Scientist: The target is a Sel1 repeat family protein from Clostridia: MRKPKKLRALIKRAKTGNLYAMYQLGICYQLGRRLPQDMNEATARIVRSAEGGYAPAIQWMEDYFFDDNADVQSIS

The starting nanobody, numbered sequentially along its chain, is: QLQLVESGGGLVQAGGSLRLSCTASGSTNIMGWFRQGPGKEREFVAYIFWRVGRTYYADSVKGRFTISRDNAKNTLYLQMNSLKSEDTAVYYCAAISTSYPGSRVWGKGTRVTVSS

Backbone model:
């Protein structure tokens, strides 16, 4: 099935380096909004946005991965 | 699968310095340090975005600790200066792999004890 027009435009802008678009695409993956939920894709997109200095993406990383509000440790 | 190996922990006098290392077995997006002191919750110390080198620090360590990386050795460092007794903790390396970016991977930790 073809993706909606607005989603295709968002993906295109993210590919061209738009930090807002990278972040929004990641949120779409996080919430399963017009895309199947996929935390690997969500994280990958939001990390790229945060690398560029986009403040909401940086905050997302701090809330999700660097604040200690999740599991204590992975099992190896 | 990404593996992280810390080293450099030990006993050091207050006011002293220590450098921790963490070598990763593969490419990462982000690496950082957490610590857990006796009877305390684990807390964030510092992290670096690997590709671009952007760094962030907890307020409690700003000006005393420096996070850095050696890209050729795939190794993260934490230079700890002006150490205080409250810096006593197990220090954990953590990373987000480029190959599996949805998960945070942890090292086993290295113990740092600051004595007077």
């Amino acid at each position: 099935m073809r993706k909606p027009k607005k989603l295709r435009a968002l993906i295109k802008r993210a590919k061209t380096g738009n930090l807002y678009a990278m972040y929004q695409l990641g949120i779409c993956y996080q919430l399963g909004r017009r895309l199947p939920q996929d935390m690997n894709e969500a994280t990958a997109r939001i990390v790229r946005s945060a690398e560029g200095g986009y403040a909401p993406a940086i905050q997302w990383m701090e809330d999700y991965f660097f604040d200690d509000n999740a599991d204590v440790q992975s099992i190896s | 699968q990404l593996q992280l190996v810390e080293s450099g922990g030990g006993l050091v006098q207050a006011g002293g310095s220590l450098r921790l290392s963490c070598t990763a077995s593969g490419s990462t997006n982000i690496m950082g340090w957490f610590r857990q002191g006796p009877g305390k919750e684990r807390e964030f110390v510092a992290y670096i975005f690997w590709r671009v080198g952007r760094t962030y620090y907890a307020d409690s360590v700003k000006g005393r600790f420096t996070i850095s990386r050696d890209n050729a050795k795939n190794t993260l460092y934490l230079q700890m200066n002006s150490l205080k007794s409250e810096d006593t903790a197990v220090y954990y390396c953590a990373a987000i792999s480029t190959s599996y970016p949805g998960s945070r991977v942890w090292g086993k930790g290295t113990r740092v004890t600051v004595s007077s």

Colleague: Every structure and binding outcome here comes from prediction rather than measurement.

Scientist: In the binder's CDR2, F49 rests against target V47, A50 and E51. Is F49K something I'd regret ordering?

Colleague: Probably; predicted binding gets far worse. The mutant has no reliable placement on the target. A charged lysine likely suits this largely nonpolar helical patch less than an aromatic ring does.

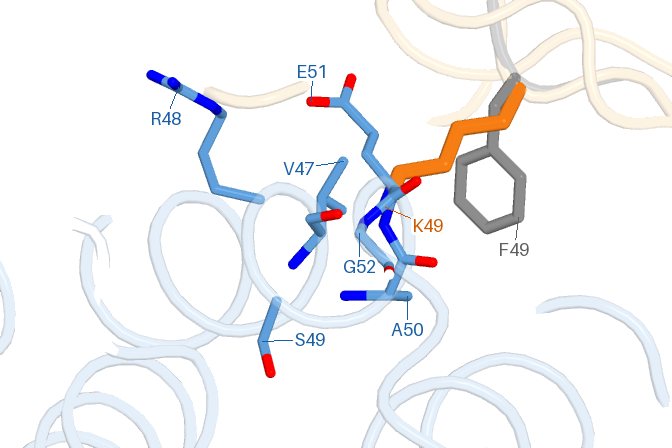
F49K overlaid on the earlier pose near target V47, A50 and E51, with the old side chain gray, the new one orange and target residues blue. In every panel, a dashed line is a polar contact in that particular model; some don't hold up in repeat predictions, and the text doesn't count them.

Scientist: In CDR3, S99 has no steady contact and Y100 grazes target N40. Does the nanobody bind better with S99P/Y100R?

Colleague: No, it is predicted to bind worse, and its position becomes uncertain. Proline may distort the loop, but either substitution could be responsible.

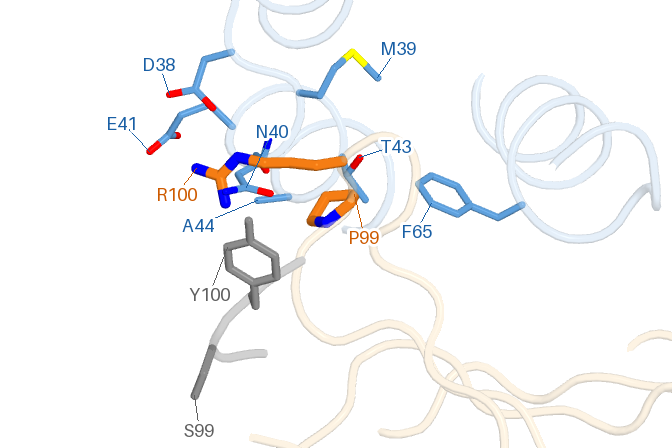
S99P/Y100R overlaid on the earlier pose near target M39, N40 and T43.

Scientist: Back to F49 on its helical patch, along with V52, which touches target E51. Is F49W/V52I predicted to bind more strongly?

Colleague: No, it appears to bind more weakly. I52 still touches target E51, while W49 hydrogen-bonds to E51 and reaches M61 and F66 but leaves V47. The whole binder shifts, perhaps to accommodate the larger ring.

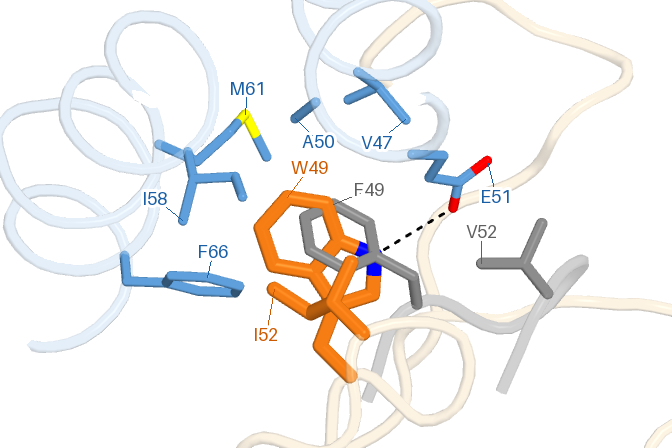
F49W/V52I with target V47, E51, M61 and F66.

Scientist: CDR2's R51 forms a salt bridge with target E51 but lies near the target's positively charged R48. Is it true that R51I would leave binding unaffected?

Colleague: No, predicted binding drops, and no dependable pose emerges. The salt bridge may be worth more than relief from the charge repulsion.

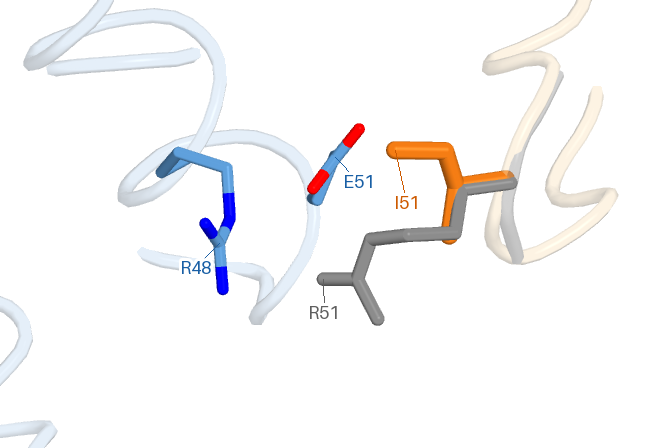
R51I overlaid on the earlier pose beside target R48 and E51.

Scientist: In what direction, if any, would a polar replacement for that bridging arginine, R51N, move binding?

Colleague: Downward, in the prediction. N51 only brushes target E51, and a new salt bridge from binder R104 to target D68 doesn't compensate. Polarity alone seems unable to replace arginine's reach and charge.

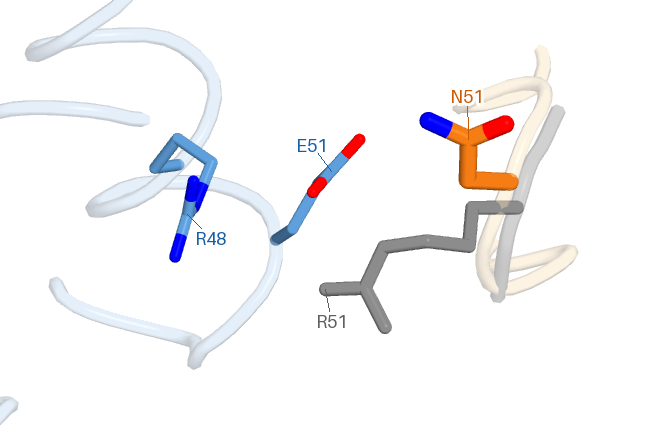
R51N beside target R48 and E51.

Scientist: CDR1's N29 touches target V47, and V52 touches target E51. Would I regret ordering N29Y/V52I?

Colleague: Not really; predicted binding is about the same, so the starting design remains the incumbent. Y29 covers target A44 as well as V47, and I52 stays on E51, but binder Y47 loses its hydrogen bond to target E62. Gains and losses may cancel.

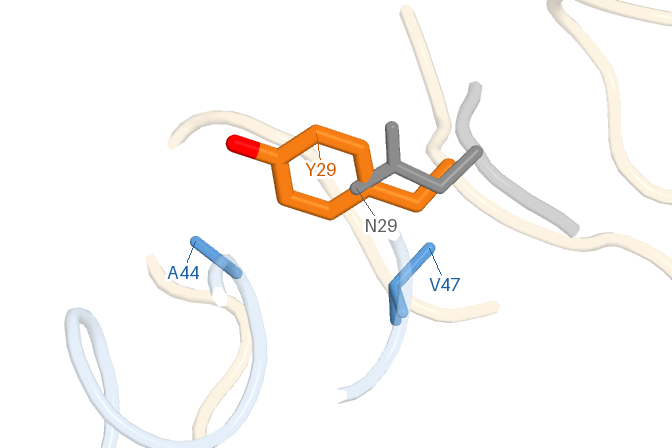
N29Y beside target A44 and V47.

Scientist: R51 pairs with target E51, while CDR3's P101 sits against target N40, T43 and A44. Is binding better with R51L/P101S?

Colleague: No, it is predicted to be far worse, with no trustworthy pose. Leucine cannot form the salt bridge, and serine lacks proline's rigid ring, so two separate anchors may suffer together.

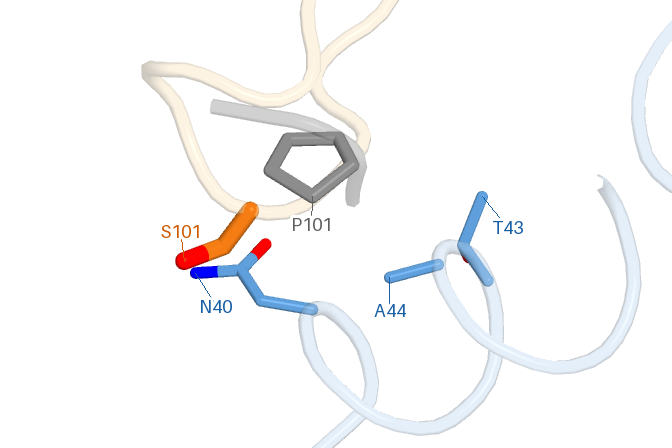
P101S overlaid on the earlier pose near target N40, T43 and A44.

Scientist: CDR2's R54 hydrogen-bonds to the backbone of target E51. Is the R54Y mutant predicted to bind more strongly?

Colleague: No, it appears weaker. Y54 gives up that bond and merely skims target I58, probably a poor exchange for arginine's flexible hydrogen-bond donor.

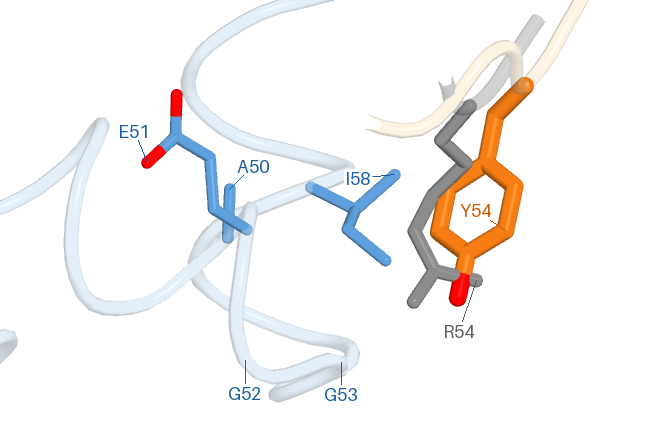
R54Y near target E51 and I58.

Scientist: CDR3's G102 makes a backbone hydrogen bond to target N40. Would G102A leave binding unaffected?

Colleague: No, predicted binding rises greatly, and this mutant becomes the incumbent. A102 keeps the bond and now also nestles against N40. Elsewhere, binder Y47 gains target M61, while binder Y56 leaves target I58. The added methyl probably fills a small gap and may steady the loop.

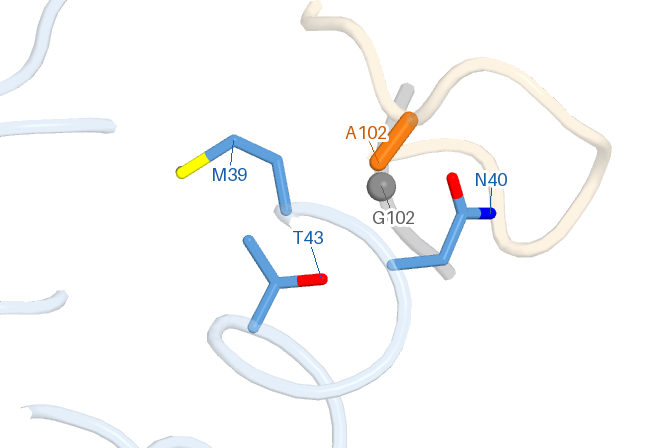
G102A with target M39, N40 and T43.

Scientist: With A102 in place, R51 still bridges to target E51 and V52 leans on it. Which way, if any, would R51N/V52Y move binding?

Colleague: Sharply downward, by prediction. Y52 contacts E51, but N51 hardly reaches it, and binder R54 loses its bond to that residue's backbone. This fits the earlier cost of R51N, though the bulky tyrosine may add to it.

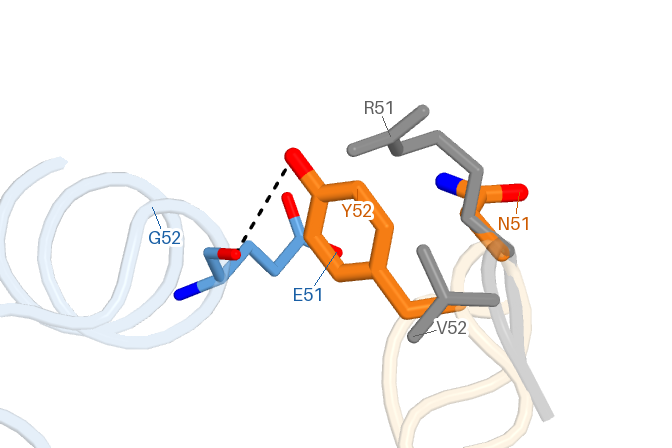
R51N/V52Y near target E51 and G52, with the old binder overlaid on the new pose.

Scientist: CDR1's I30 contacts target V47, M61 and F65, and Y100 now rests on target N40. Is I30V/Y100S an order I'd regret?

Colleague: No, it improves predicted binding, and both substitutions join the incumbent. V30 retains only F65, S100 has no steady contact, and binder N29 eases off target V47. These losses don't explain the gain, and neither substitution can be credited alone.

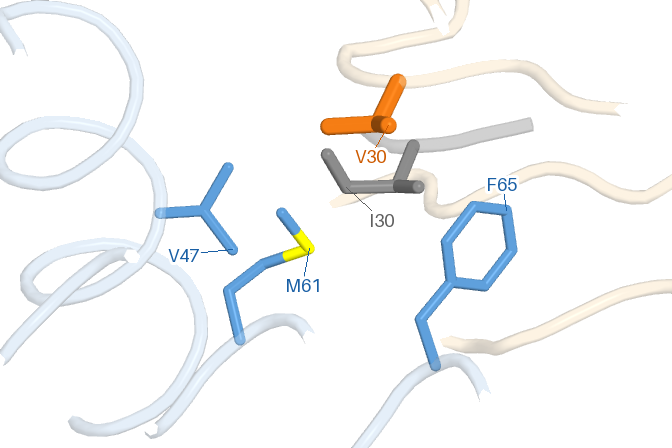
I30V with target V47, M61 and F65.

Scientist: In this incumbent, F49 lies against target A50, E51 and M61. Does it bind better with F49W alone?

Colleague: No, the prediction is far worse. W49 trades target E51 for I58, while the binder's framework residue R42 loses its salt bridge to target D68, and binder Y47 leaves M61. Tryptophan seems too large to fit without disturbing other contacts.

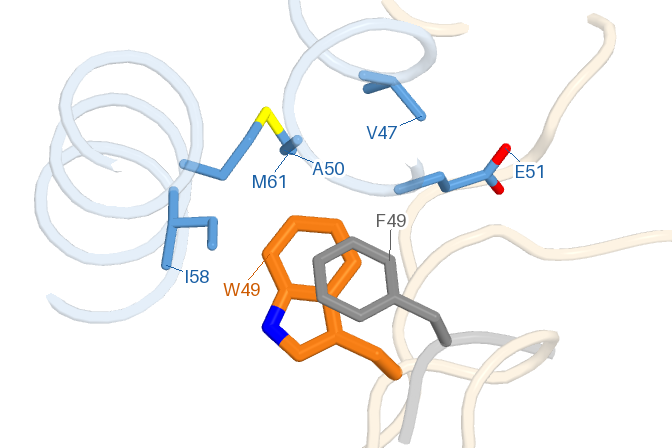
F49W among target A50, E51, I58 and M61.

Scientist: M31, at the end of CDR1, grazes target F65, and CDR3's I96 sits against target M61, Y64 and F65. Is M31P/I96F predicted to bind more strongly?

Colleague: No, it appears much weaker. P31 makes no steady contact, and F96 touches target T43 and F65, leaving M61 and Y64. Binder Y47 and R54 also lose contacts. Proline may disrupt the strand, or phenylalanine may crowd the hydrophobic centre.

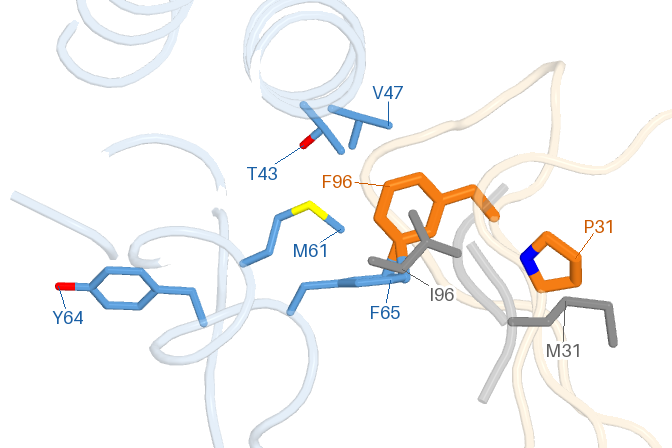
M31P/I96F with target T43, M61, Y64 and F65.

Scientist: A102 bonds to target N40 and touches T43. Further along CDR3, R104 lies on target Y64 and F65 and hydrogen-bonds to the backbones of Y64 and D67. Is it true that A102G/R104L would leave binding unaffected?

Colleague: No, binding is expected to drop. G102 makes only glancing contacts, L104 keeps just F65, and binder R42 loses its salt bridge. Removing the methyl and the arginine's hydrogen bonds could both contribute.

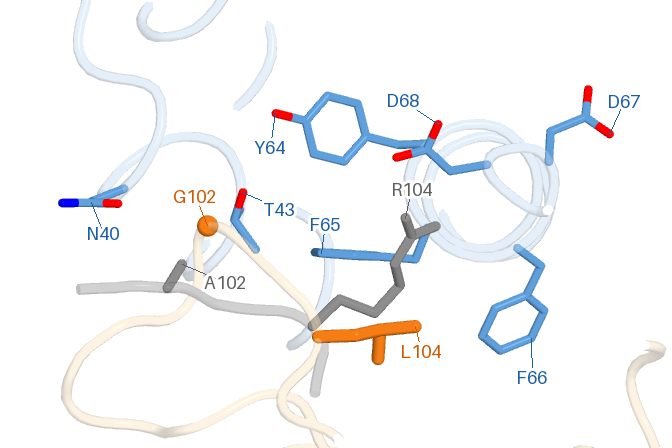
A102G/R104L with target N40, Y64, F65 and D67.

Scientist: I96 and R104 both press against target Y64 and F65. In what direction, if any, would I96V/R104L move binding?

Colleague: Steeply downward, in the prediction. Both new side chains settle on target F65 and F66 as the binder shifts, and binder V30 and F34 lose F65. The R42 salt bridge goes too. The longer originals may help hold the binder in register.

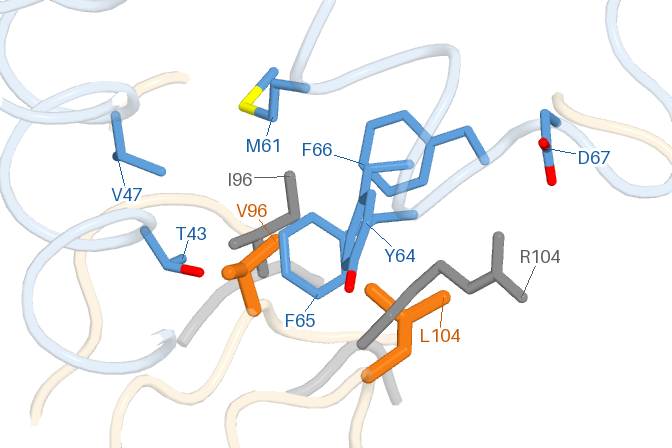
I96V/R104L with target M61, Y64, F65 and F66.

Scientist: N29 now only brushes target V47. Would I regret ordering N29Y by itself?

Colleague: No, predicted binding improves, making this the incumbent. Y29 spreads over target A44, V47 and R48. Binder P101 regains target N40, T43 and A44 as binder T98 loses its contacts there. The ring probably covers the helix better. The earlier neutral result included V52I and a different background, and either might have masked a benefit.

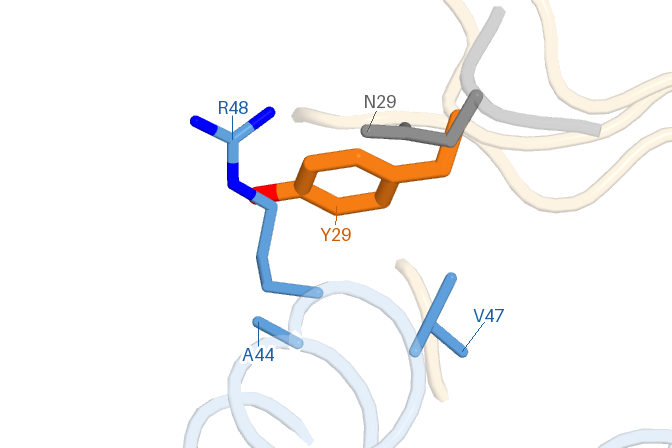
N29Y against target A44, V47 and R48.

Scientist: Its neighbour V30 touches target F65. Does the nanobody bind better with V30W?

Colleague: No, it is predicted to bind far worse. W30 contacts target M61 instead, while binder Y47 and I96 both lose M61 and R54 loses its bond to target A50. The large ring probably displaces its neighbours.

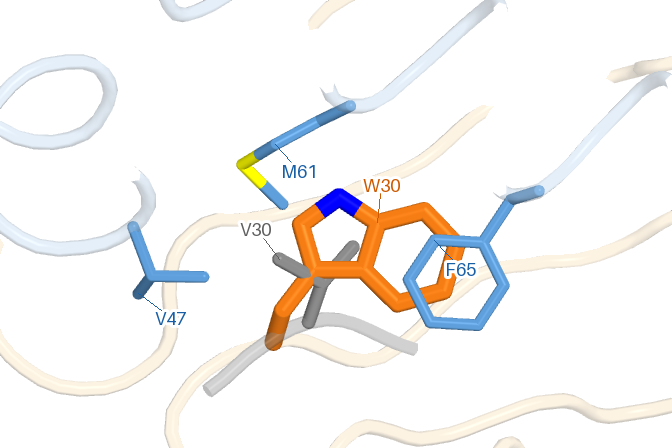
V30W with target V47, M61 and F65.

Scientist: Which design is best overall?

Colleague: The one carrying N29Y/I30V/Y100S/G102A, predicted to bind far better than the start, with a confidently modelled interface: QLQLVESGGGLVQAGGSLRLSCTASGSTYVMGWFRQGPGKEREFVAYIFWRVGRTYYADSVKGRFTISRDNAKNTLYLQMNSLKSEDTAVYYCAAISTSSPASRVWGKGTRVTVSS

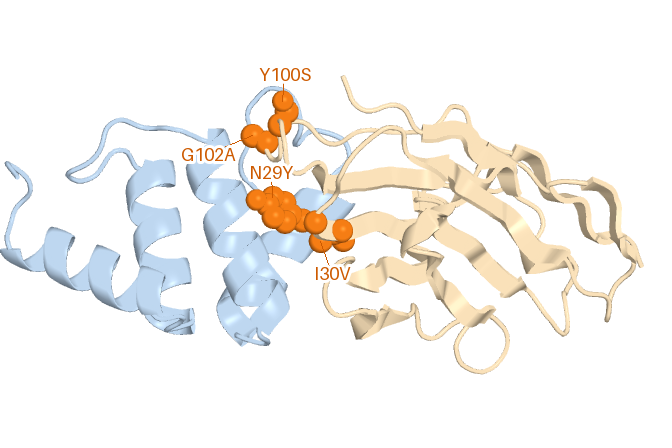
The final complex, with the target pale blue, the binder pale orange and side chains that differ from the start as orange spheres.

Scientist: What does this target want from a binder?

Colleague: The predictions favor closely fitted hydrophobic cover over target M61, Y64, F65 and F66, supplied by binder V30, F34, F44, Y47, F49 and I96. Along the target helix from N40 to R48, they favor tyrosine at binder position 29 and alanine over glycine at 102, with P101 alongside. Valine at 30 and serine at 100 are supported only as a pair.

Around that centre, they favor arginines: binder R51 and R54 at target E51, R42 at target D68, and R104 at the target backbone near F65 and D67, with a salt bridge to D71. The case is clearest for R51 and R54, each replaced on its own.

They disfavor lysine at binder position 49, tryptophan at 30 or 49, and the paired substitutions that remove I96, P101 or R104 or put proline at 31 or 99. Added bulk seems useful where it covers open target surface, and costly where it displaces residues already in contact.